# Design review: a nanobody against a bacterial ShKT domain-containing protein

The starting design was a 125-residue nanobody (VHH) modelled against a largely helical face of a bacterial ShKT domain-containing protein.

Starting design: EVQLLESGGGLVQPGGSLRLSCAASGFTSDNDLMSWVRQAPGKGPEWVSGILENSGDTYYARSVKGRFTISRDNSKNTLYLQMNSLRAEDTAVYYCARVAILVRGGRMYVLGAYRGQGTLVTVSS

Target, possibly one domain of the full protein: MEYYVNAQRQPNGDHEVHEERCTYMPGAANRRYLGSFSNCYAAVAAAKQIYPAANGCLHCCPACHTG

A model of the two together, with the target as the first chain:
Amino acid sequence: MEYYVNAQRQPNGDHEVHEERCTYMPGAANRRYLGSFSNCYAAVAAAKQIYPAANGCLHCCPACHTG
Amino acid sequence: EVQLLESGGGLVQPGGSLRLSCAASGFTSDNDLMSWVRQAPGKGPEWVSGILENSGDTYYARSVKGRFTISRDNSKNTLYLQMNSLRAEDTAVYYCARVAILVRGGRMYVLGAYRGQGTLVTVSS
């Protein structure tokens, strides 16, 4: 599964991580490709090394969403 | 206490190769993601590659896939990044990084995030 992280901070301060087909995916200028991961755990962990406040999207990554 | 120490950086010509090493200590989780993160001059950090400690699954950013290989030794205390076919755009400080993960009830919890002081890789003719 291909994962992206939003380069823009949400109002709550989080940078959300999305699967490639998520309907809440930010536009191409605002998303950063992370990689192909077998689960959201690895994807969110990778995103946290870029953005410490990275968080899974509630809709496409509920197991990795906090908050 | 978690410690991460990178080595192996240097000056190399385009098309060349380098192998980075990371000595890791002080960790106890089986679910961690070990990673390489790089930061080019004047740019934000870029996640490069990762390996899950429990499964050994490897992951690569699109920009390095097919050129870089992440690995670890059998004792799980040393992380490597073999970098081949290096390009000028690979010039960066490379950081060894670790995210400690707990998975409970099908949910992810991050216990901590760590990275070392970095090793400089310069790719220039």
């Amino acid at each position: 599964m291909e994962y992206y992280v939003n380069a823009q901070r949400q109002p709550n301060g989080d940078h959300e991580v999305h699967e490639e087909r998520c309907t809440y995916m930010p536009g191409a200028a605002n998303r950063r490709y992370l990689g192909s991961f077998s689960n959201c755990y690895a994807a969110v962990a990778a995103a946290k090394q870029i953005y410490p406040a990275a968080n899974g999207c509630l809709h496409c990554c509920p197991a990795c969403h906090t908050g | 206490e978690v410690q991460l120490l990178e080595s192996g950086g240097g000056l190399v010509q385009p098309g060349g190769s380098l192998r980075l090493s990371c000595a890791a200590s002080g960790f106890t989780s089986d679910n961690d993601l070990m990673s390489w993160v790089r930061q080019a001059p004047g740019k934000g950090p870029e996640w490069v590659s990762g390996i899950l400690e429990n499964s050994g699954d490897t992951y690569y950013a699109r920009s390095v896939k097919g050129r870089f290989t992440i690995s670890r030794d059998n004792s799980k205390n040393t992380l490597y990044l073999q970098m081949n076919s290096l390009r000028a755009e690979d010039t960066a400080v490379y950081y060894c990084a670790r995210v400690a993960i707990l998975v409970r009830g099908g949910r992810m919890y991050v216990l901590g995030a760590y990275r070392g002081q970095g090793t400089l890789v310069t790719v220039s003719s």

Nothing was measured in a lab: structures were predicted, and each effect was judged from the model's scoring of the interface. Numbering is sequential along each chain and follows no antibody scheme.

The binder gathered around the target helix running from Y41 to I50. Its L33 (CDR1) lay against target A45 and A46, while its L52 and Y59 (CDR2) covered target A42. In CDR3, M108 rested among target Y41, V44, A45 and C64, with V99, V103 and V110 also meeting the helix. The framework took part too, notably through W47 against target F37, A46, Q49 and I50.

Each design was compared with the parent sequence, meaning the best one up to that point.

## 1. Positions 99 and 108

The design changed V to L at position 99 and M to F at position 108, both in CDR3. V99 had touched target A45 and Q49, and M108 had touched target Y41, V44, A45 and C64. Computed binding went down sharply. The model found no reliable placement for the binder. The bulkier side chains may have crowded the helix, though this design could not separate their effects.

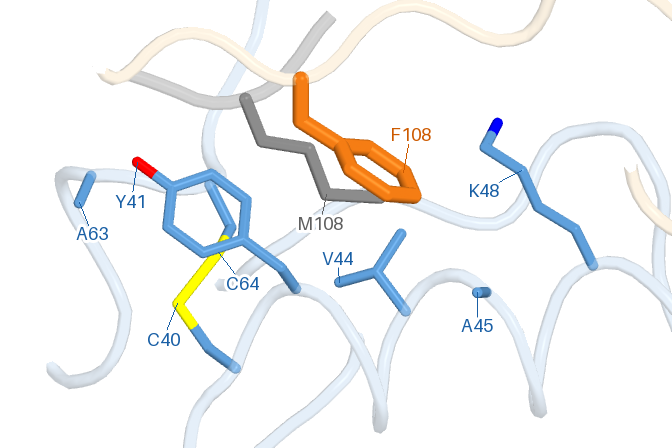
M to F at binder position 108 near target Y41, V44, A45 and C64, with the old side chain gray, the new one orange and target residues blue. These views use one predicted model apiece and draw its polar contacts as dashes; a bond that most other predictions lack is treated as absent in the text.

## 2. Position 108

The substitution was M to D at position 108, where methionine had lain on target Y41, V44, A45 and C64. The design was predicted to bind far worse. Its pose was uncertain, but a short, charged side chain would probably be costly to bury in this mostly nonpolar patch.

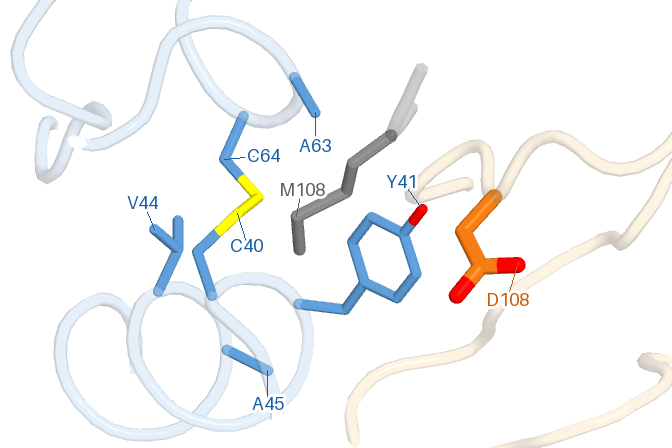
M to D at binder position 108, overlaid on the earlier pose, near target Y41, V44, A45 and C64.

## 3. Position 52

In CDR2, L to I at position 52 altered a residue resting on target A42. The calculation disfavored it. No dependable pose emerged; isoleucine branches closer to the backbone than leucine and may have fitted less easily.

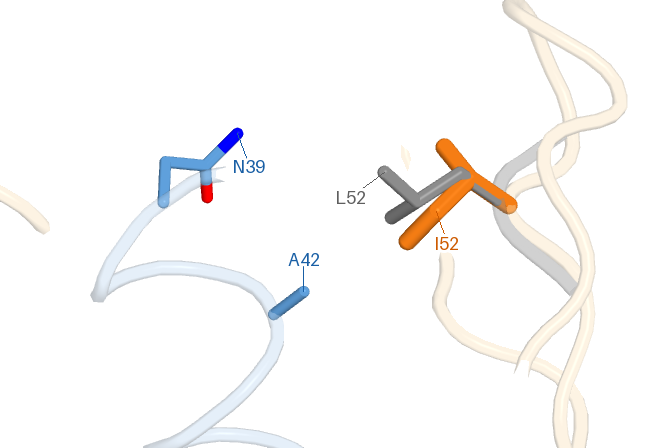
L to I at binder position 52, beside target N39 and A42.

## 4. Position 108

Here M to F at position 108 came alone, replacing the methionine among target Y41, V44, A45 and C64. By the model, this design was less likely to bind. Its contacts could not be assigned with confidence, but a rigid ring may suit the patch less than a flexible chain. The loss was smaller than in design 1, suggesting that L99 had added harm there.

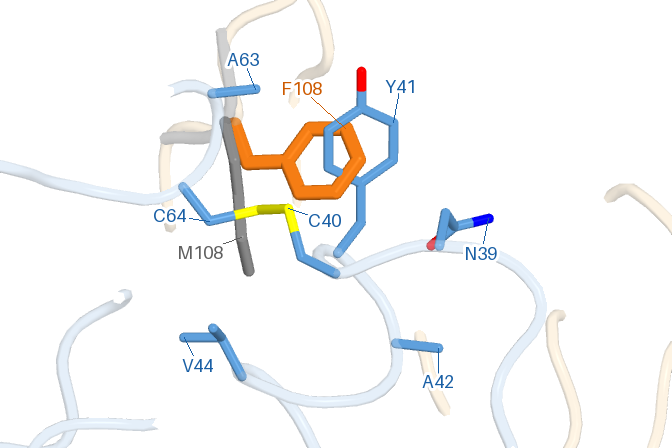
M to F at binder position 108, overlaid on the earlier pose, near target Y41, V44, A63 and C64.

## 5. Position 52

The binder's contact with target A42 was varied by L to M at position 52. Computed binding went up, and this design became the parent sequence. M52 still lay on target A42, so no new partner explained the gain. An unbranched chain may have settled there more comfortably than either leucine or isoleucine.

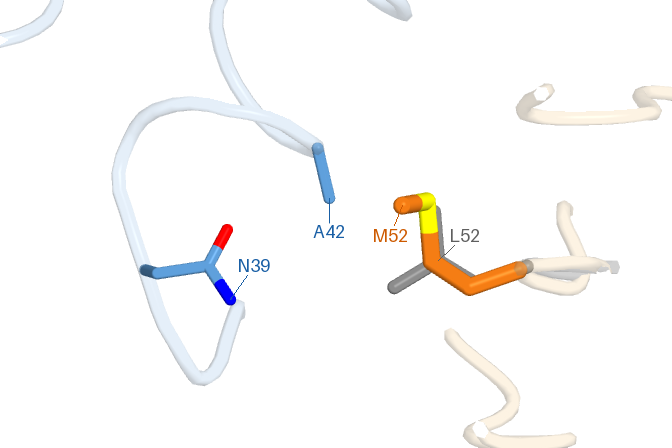
L to M at binder position 52, beside target N39 and A42.

## 6. Positions 53 and 99

This design combined E to D at position 53 with V to L at position 99. E53, in CDR2, had made no consistent contact, whereas V99 had met target A45 and Q49. The pair was strongly disfavored by the calculation, and the pose was unresolved. L99 was the likelier cause, given designs 1 and 4, but D53 could not be ruled out.

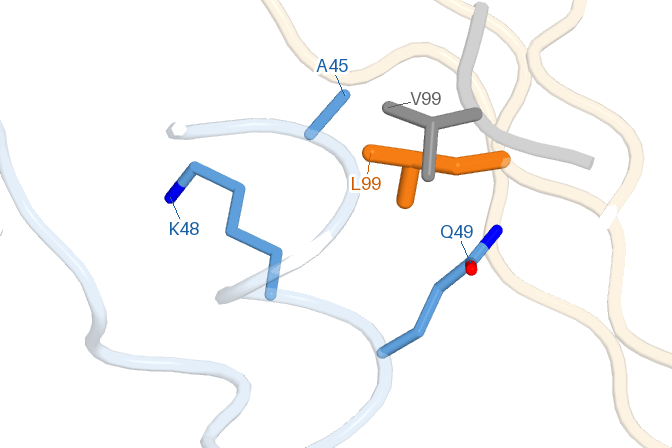
V to L at binder position 99, near target A45, K48 and Q49.

## 7. Position 107

In CDR3, R to K at position 107 replaced an arginine that only grazed target A63 and H65 in the parent sequence. Computed binding was essentially unchanged, and arginine stayed. K107 formed a hydrogen bond to the backbone of target H65, as arginine had in the starting design. Either long, positive side chain seemed to serve.

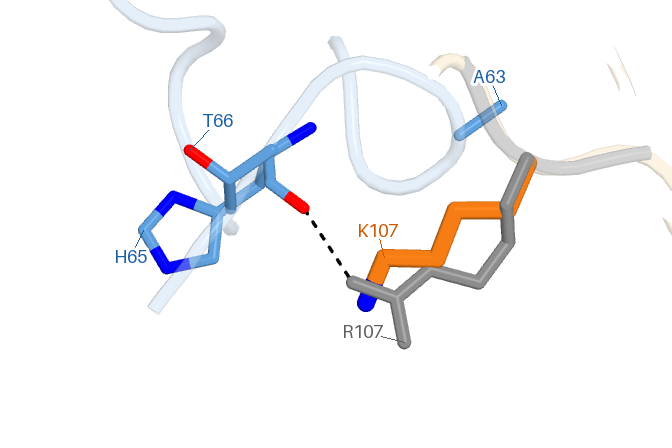
R to K at binder position 107, near target A63, H65 and T66.

## 8. Position 110

The substitution V to Y at position 110 enlarged a CDR3 residue lying against target K48. The result was inferior by the score. Y110 kept that contact, while binder M108 lost touch with target A45. The large ring may have shifted the loop, although the lost contact need not have caused the decline.

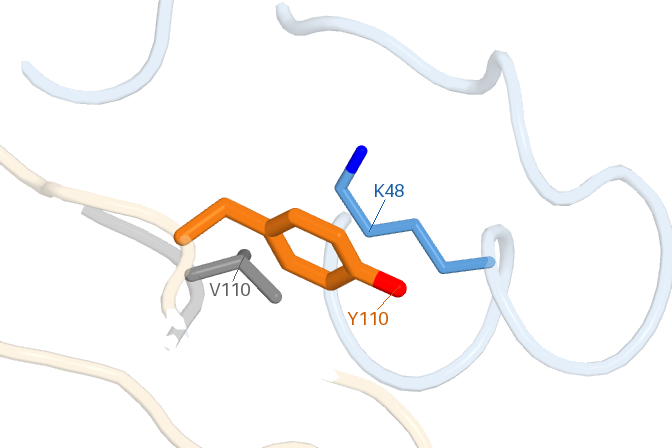
V to Y at binder position 110, beside target K48.

## 9. Position 31

In CDR1, N to H at position 31 changed a residue with no persistent target contact. The design was predicted to bind better, so H31 joined M52 in the parent sequence. H31 made no lasting contact either, but binder M52 now reached target Y41, hinting at an indirect effect. Binder M108 again lost target A45, so that loss alone was a poor explanation for design 8.

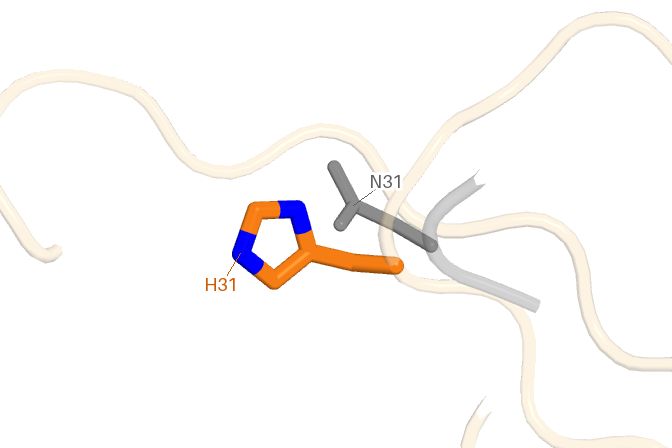
N to H at binder position 31, with no target residue near enough to draw.

## 10. Position 57

The substitution D to L at position 57 removed a CDR2 charge that had brushed target S38. Computed binding went down. L57 touched the same serine just as lightly, so the contacts did not explain the result. A polar residue may simply suit this edge of the interface.

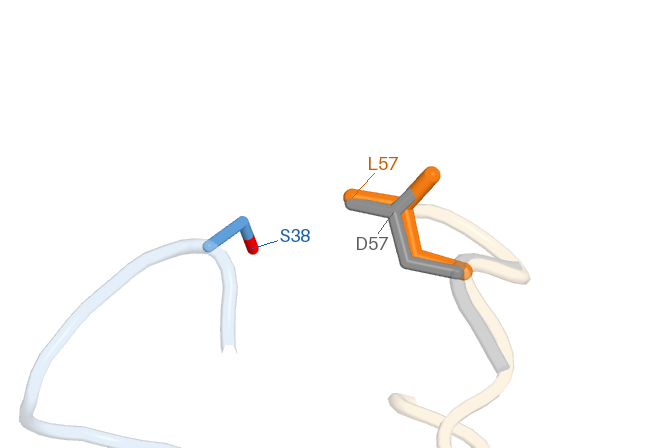
D to L at binder position 57, beside target S38.

## 11. Position 103

In CDR3, V to R at position 103 replaced a valine resting against target Y41. The model rated this design much less likely to bind. It gave no trustworthy pose, but a long, charged chain plausibly disrupted a compact nonpolar contact with the ring.

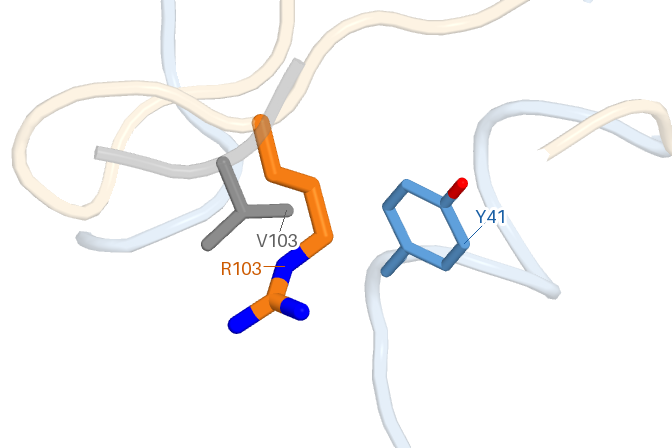
V to R at binder position 103, beside target Y41.

## 12. Positions 98 and 113

Two CDR3 substitutions came together: R to N at position 98 and A to I at position 113. R98 had skimmed target Q49, and A113 had no regular partner. The calculation favored the pair, and both entered the parent sequence. N98 remained marginal at target Q49, while I113 lay against target K48 and P52. The added nonpolar contact was a plausible reason, but neither substitution was tested alone.

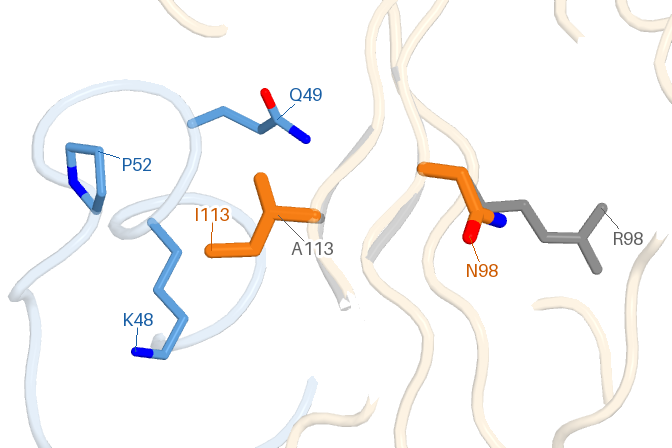
R to N at binder position 98 and A to I at position 113, near target K48, Q49 and P52.

## 13. Position 108

With M to G at position 108, the side chain covering target Y41, V44 and C64 was removed. Computed binding fell steeply. G108 kept the backbone hydrogen bond with target A63 but none of the packing. Target Y41 gained contact with binder I101 and lost it with binder M52. Together with the aspartate and phenylalanine variants, this suggested that the patch needed a nonpolar side chain of the right shape.

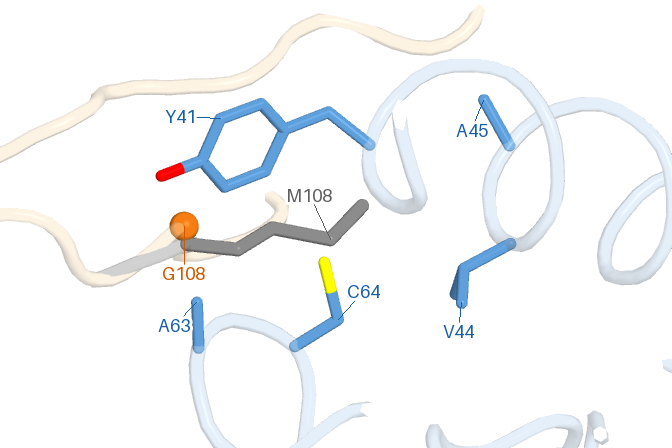
M to G at binder position 108, near target Y41, V44, A63 and C64.

## 14. Positions 59 and 103

The design paired Y to F at position 59 with V to I at position 103. Y59 had covered target F37 and A42 and hydrogen-bonded to target S38; V103 had met target Y41. It was far inferior by the score.

Both new residues kept their packing partners, but F59, lacking a hydroxyl, lost the hydrogen bond. Elsewhere, binder N98 gained a backbone hydrogen bond to target Q49, binder M108 regained target A45, and binder M52 left target Y41. The missing hydroxyl was a reasonable suspect, though I103 may have contributed.

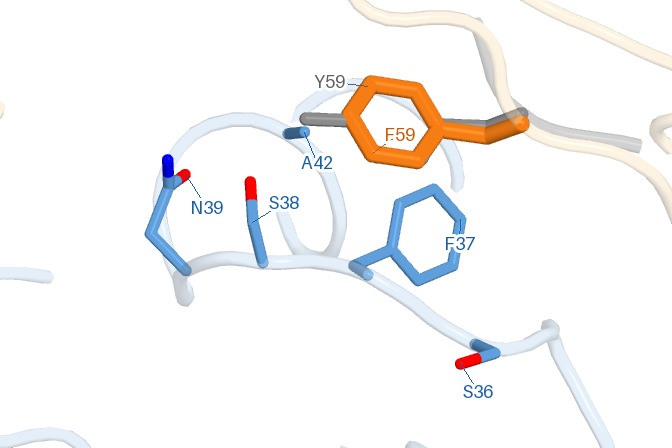
Y to F at binder position 59, near target F37, S38 and A42.

## 15. Position 33

In CDR1, L to E at position 33 replaced the leucine over target A45 and A46. This design was predicted to bind much worse. The model could not place it confidently. Alanine methyl groups offer a carboxylate nothing in return for shedding water, which likely accounted for the loss.

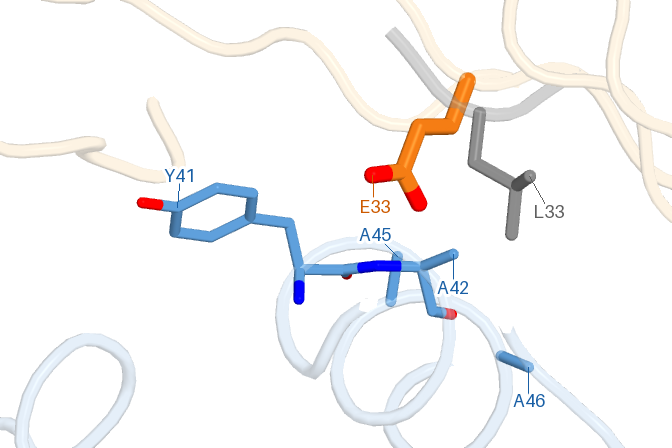
L to E at binder position 33, overlaid on the earlier pose, near target A45 and A46.

## 16. Position 106

The substitution G to M at position 106 added a side chain where the CDR3 backbone hydrogen-bonded to target Y41. It was disfavored by the calculation. The bond survived, leaving the decline unexplained by contacts. Glycine may have allowed a loop shape that methionine adopts less readily.

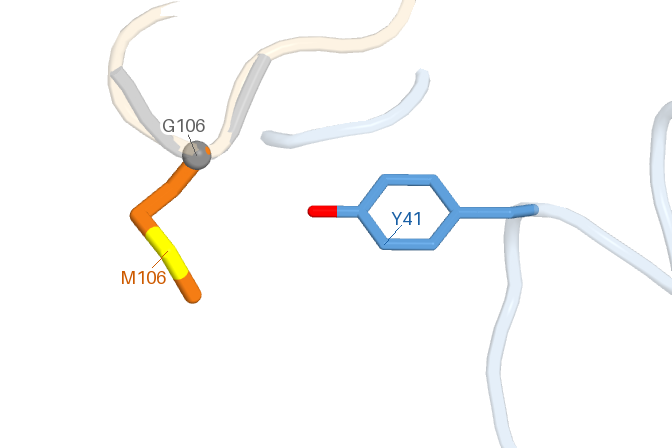
G to M at binder position 106, beside target Y41.

## 17. Positions 59 and 101

This design joined Y to V at position 59 with I to L at position 101. Y59 had engaged target F37, S38 and A42, while I101, in CDR3, had only lightly met target Y41 and A45. Computed binding dropped a long way, and no convincing pose remained. Valine lacks tyrosine's reach, ring and hydroxyl, which could explain the drop, but its effect was not separated from that of L101.

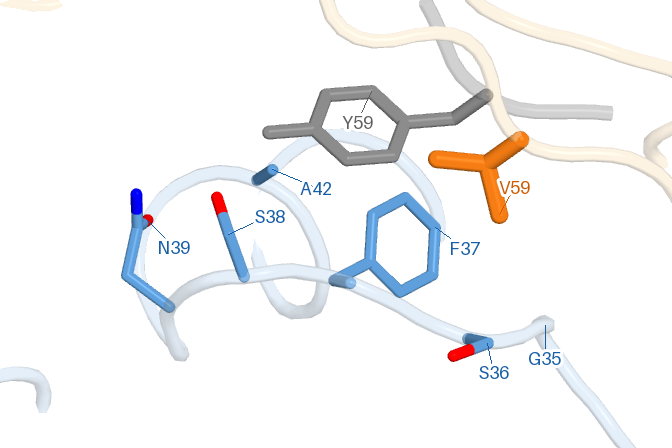
Y to V at binder position 59, near target F37, S38 and A42.

## The best design

Design 12 ranked highest, carrying H31, M52, N98 and I113.

Final sequence: EVQLLESGGGLVQPGGSLRLSCAASGFTSDHDLMSWVRQAPGKGPEWVSGIMENSGDTYYARSVKGRFTISRDNSKNTLYLQMNSLRAEDTAVYYCANVAILVRGGRMYVLGIYRGQGTLVTVSS

It was predicted to bind far better than the starting design, with moderate confidence in the modelled interface. Its framework residue R115 also hydrogen-bonded to target Q49.

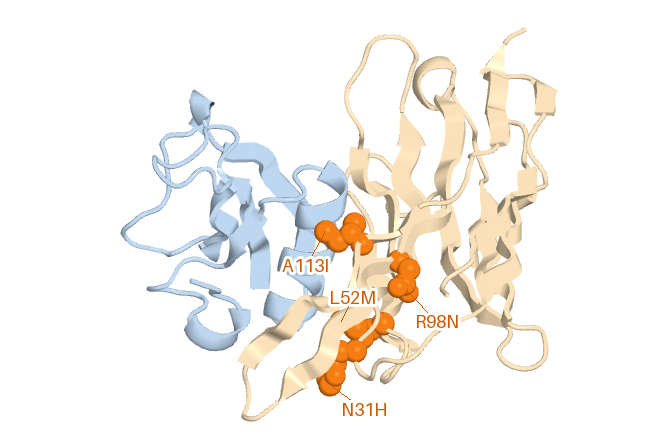
The final complex, with the target pale blue, the binder pale orange and side chains that differ from the start as orange spheres.

## What this target wants from a binder

The predictions favored closely fitted nonpolar side chains along the target's Y41 to I50 helix. Methionine was preferred at binder position 108, against target Y41, V44 and C64, and at position 52, against target Y41 and A42. Binder L33 and the compact valines at 99, 103 and 110 extended that cover. Isoleucine at 113, tested only with N98, reached target K48 and P52.

Around this core, the best designs kept binder Y59, with its ring on target F37 and its hydrogen bond to target S38. The calculation also favored binder G106, D57 and H31, and accepted arginine or lysine at 107. Framework contacts such as binder W47 were never varied.

The predictions argued against charge at binder positions 33, 103 and 108, aromatic rings at 108 and 110, isoleucine at 52, glycine at 108 and, less directly, leucine at 99.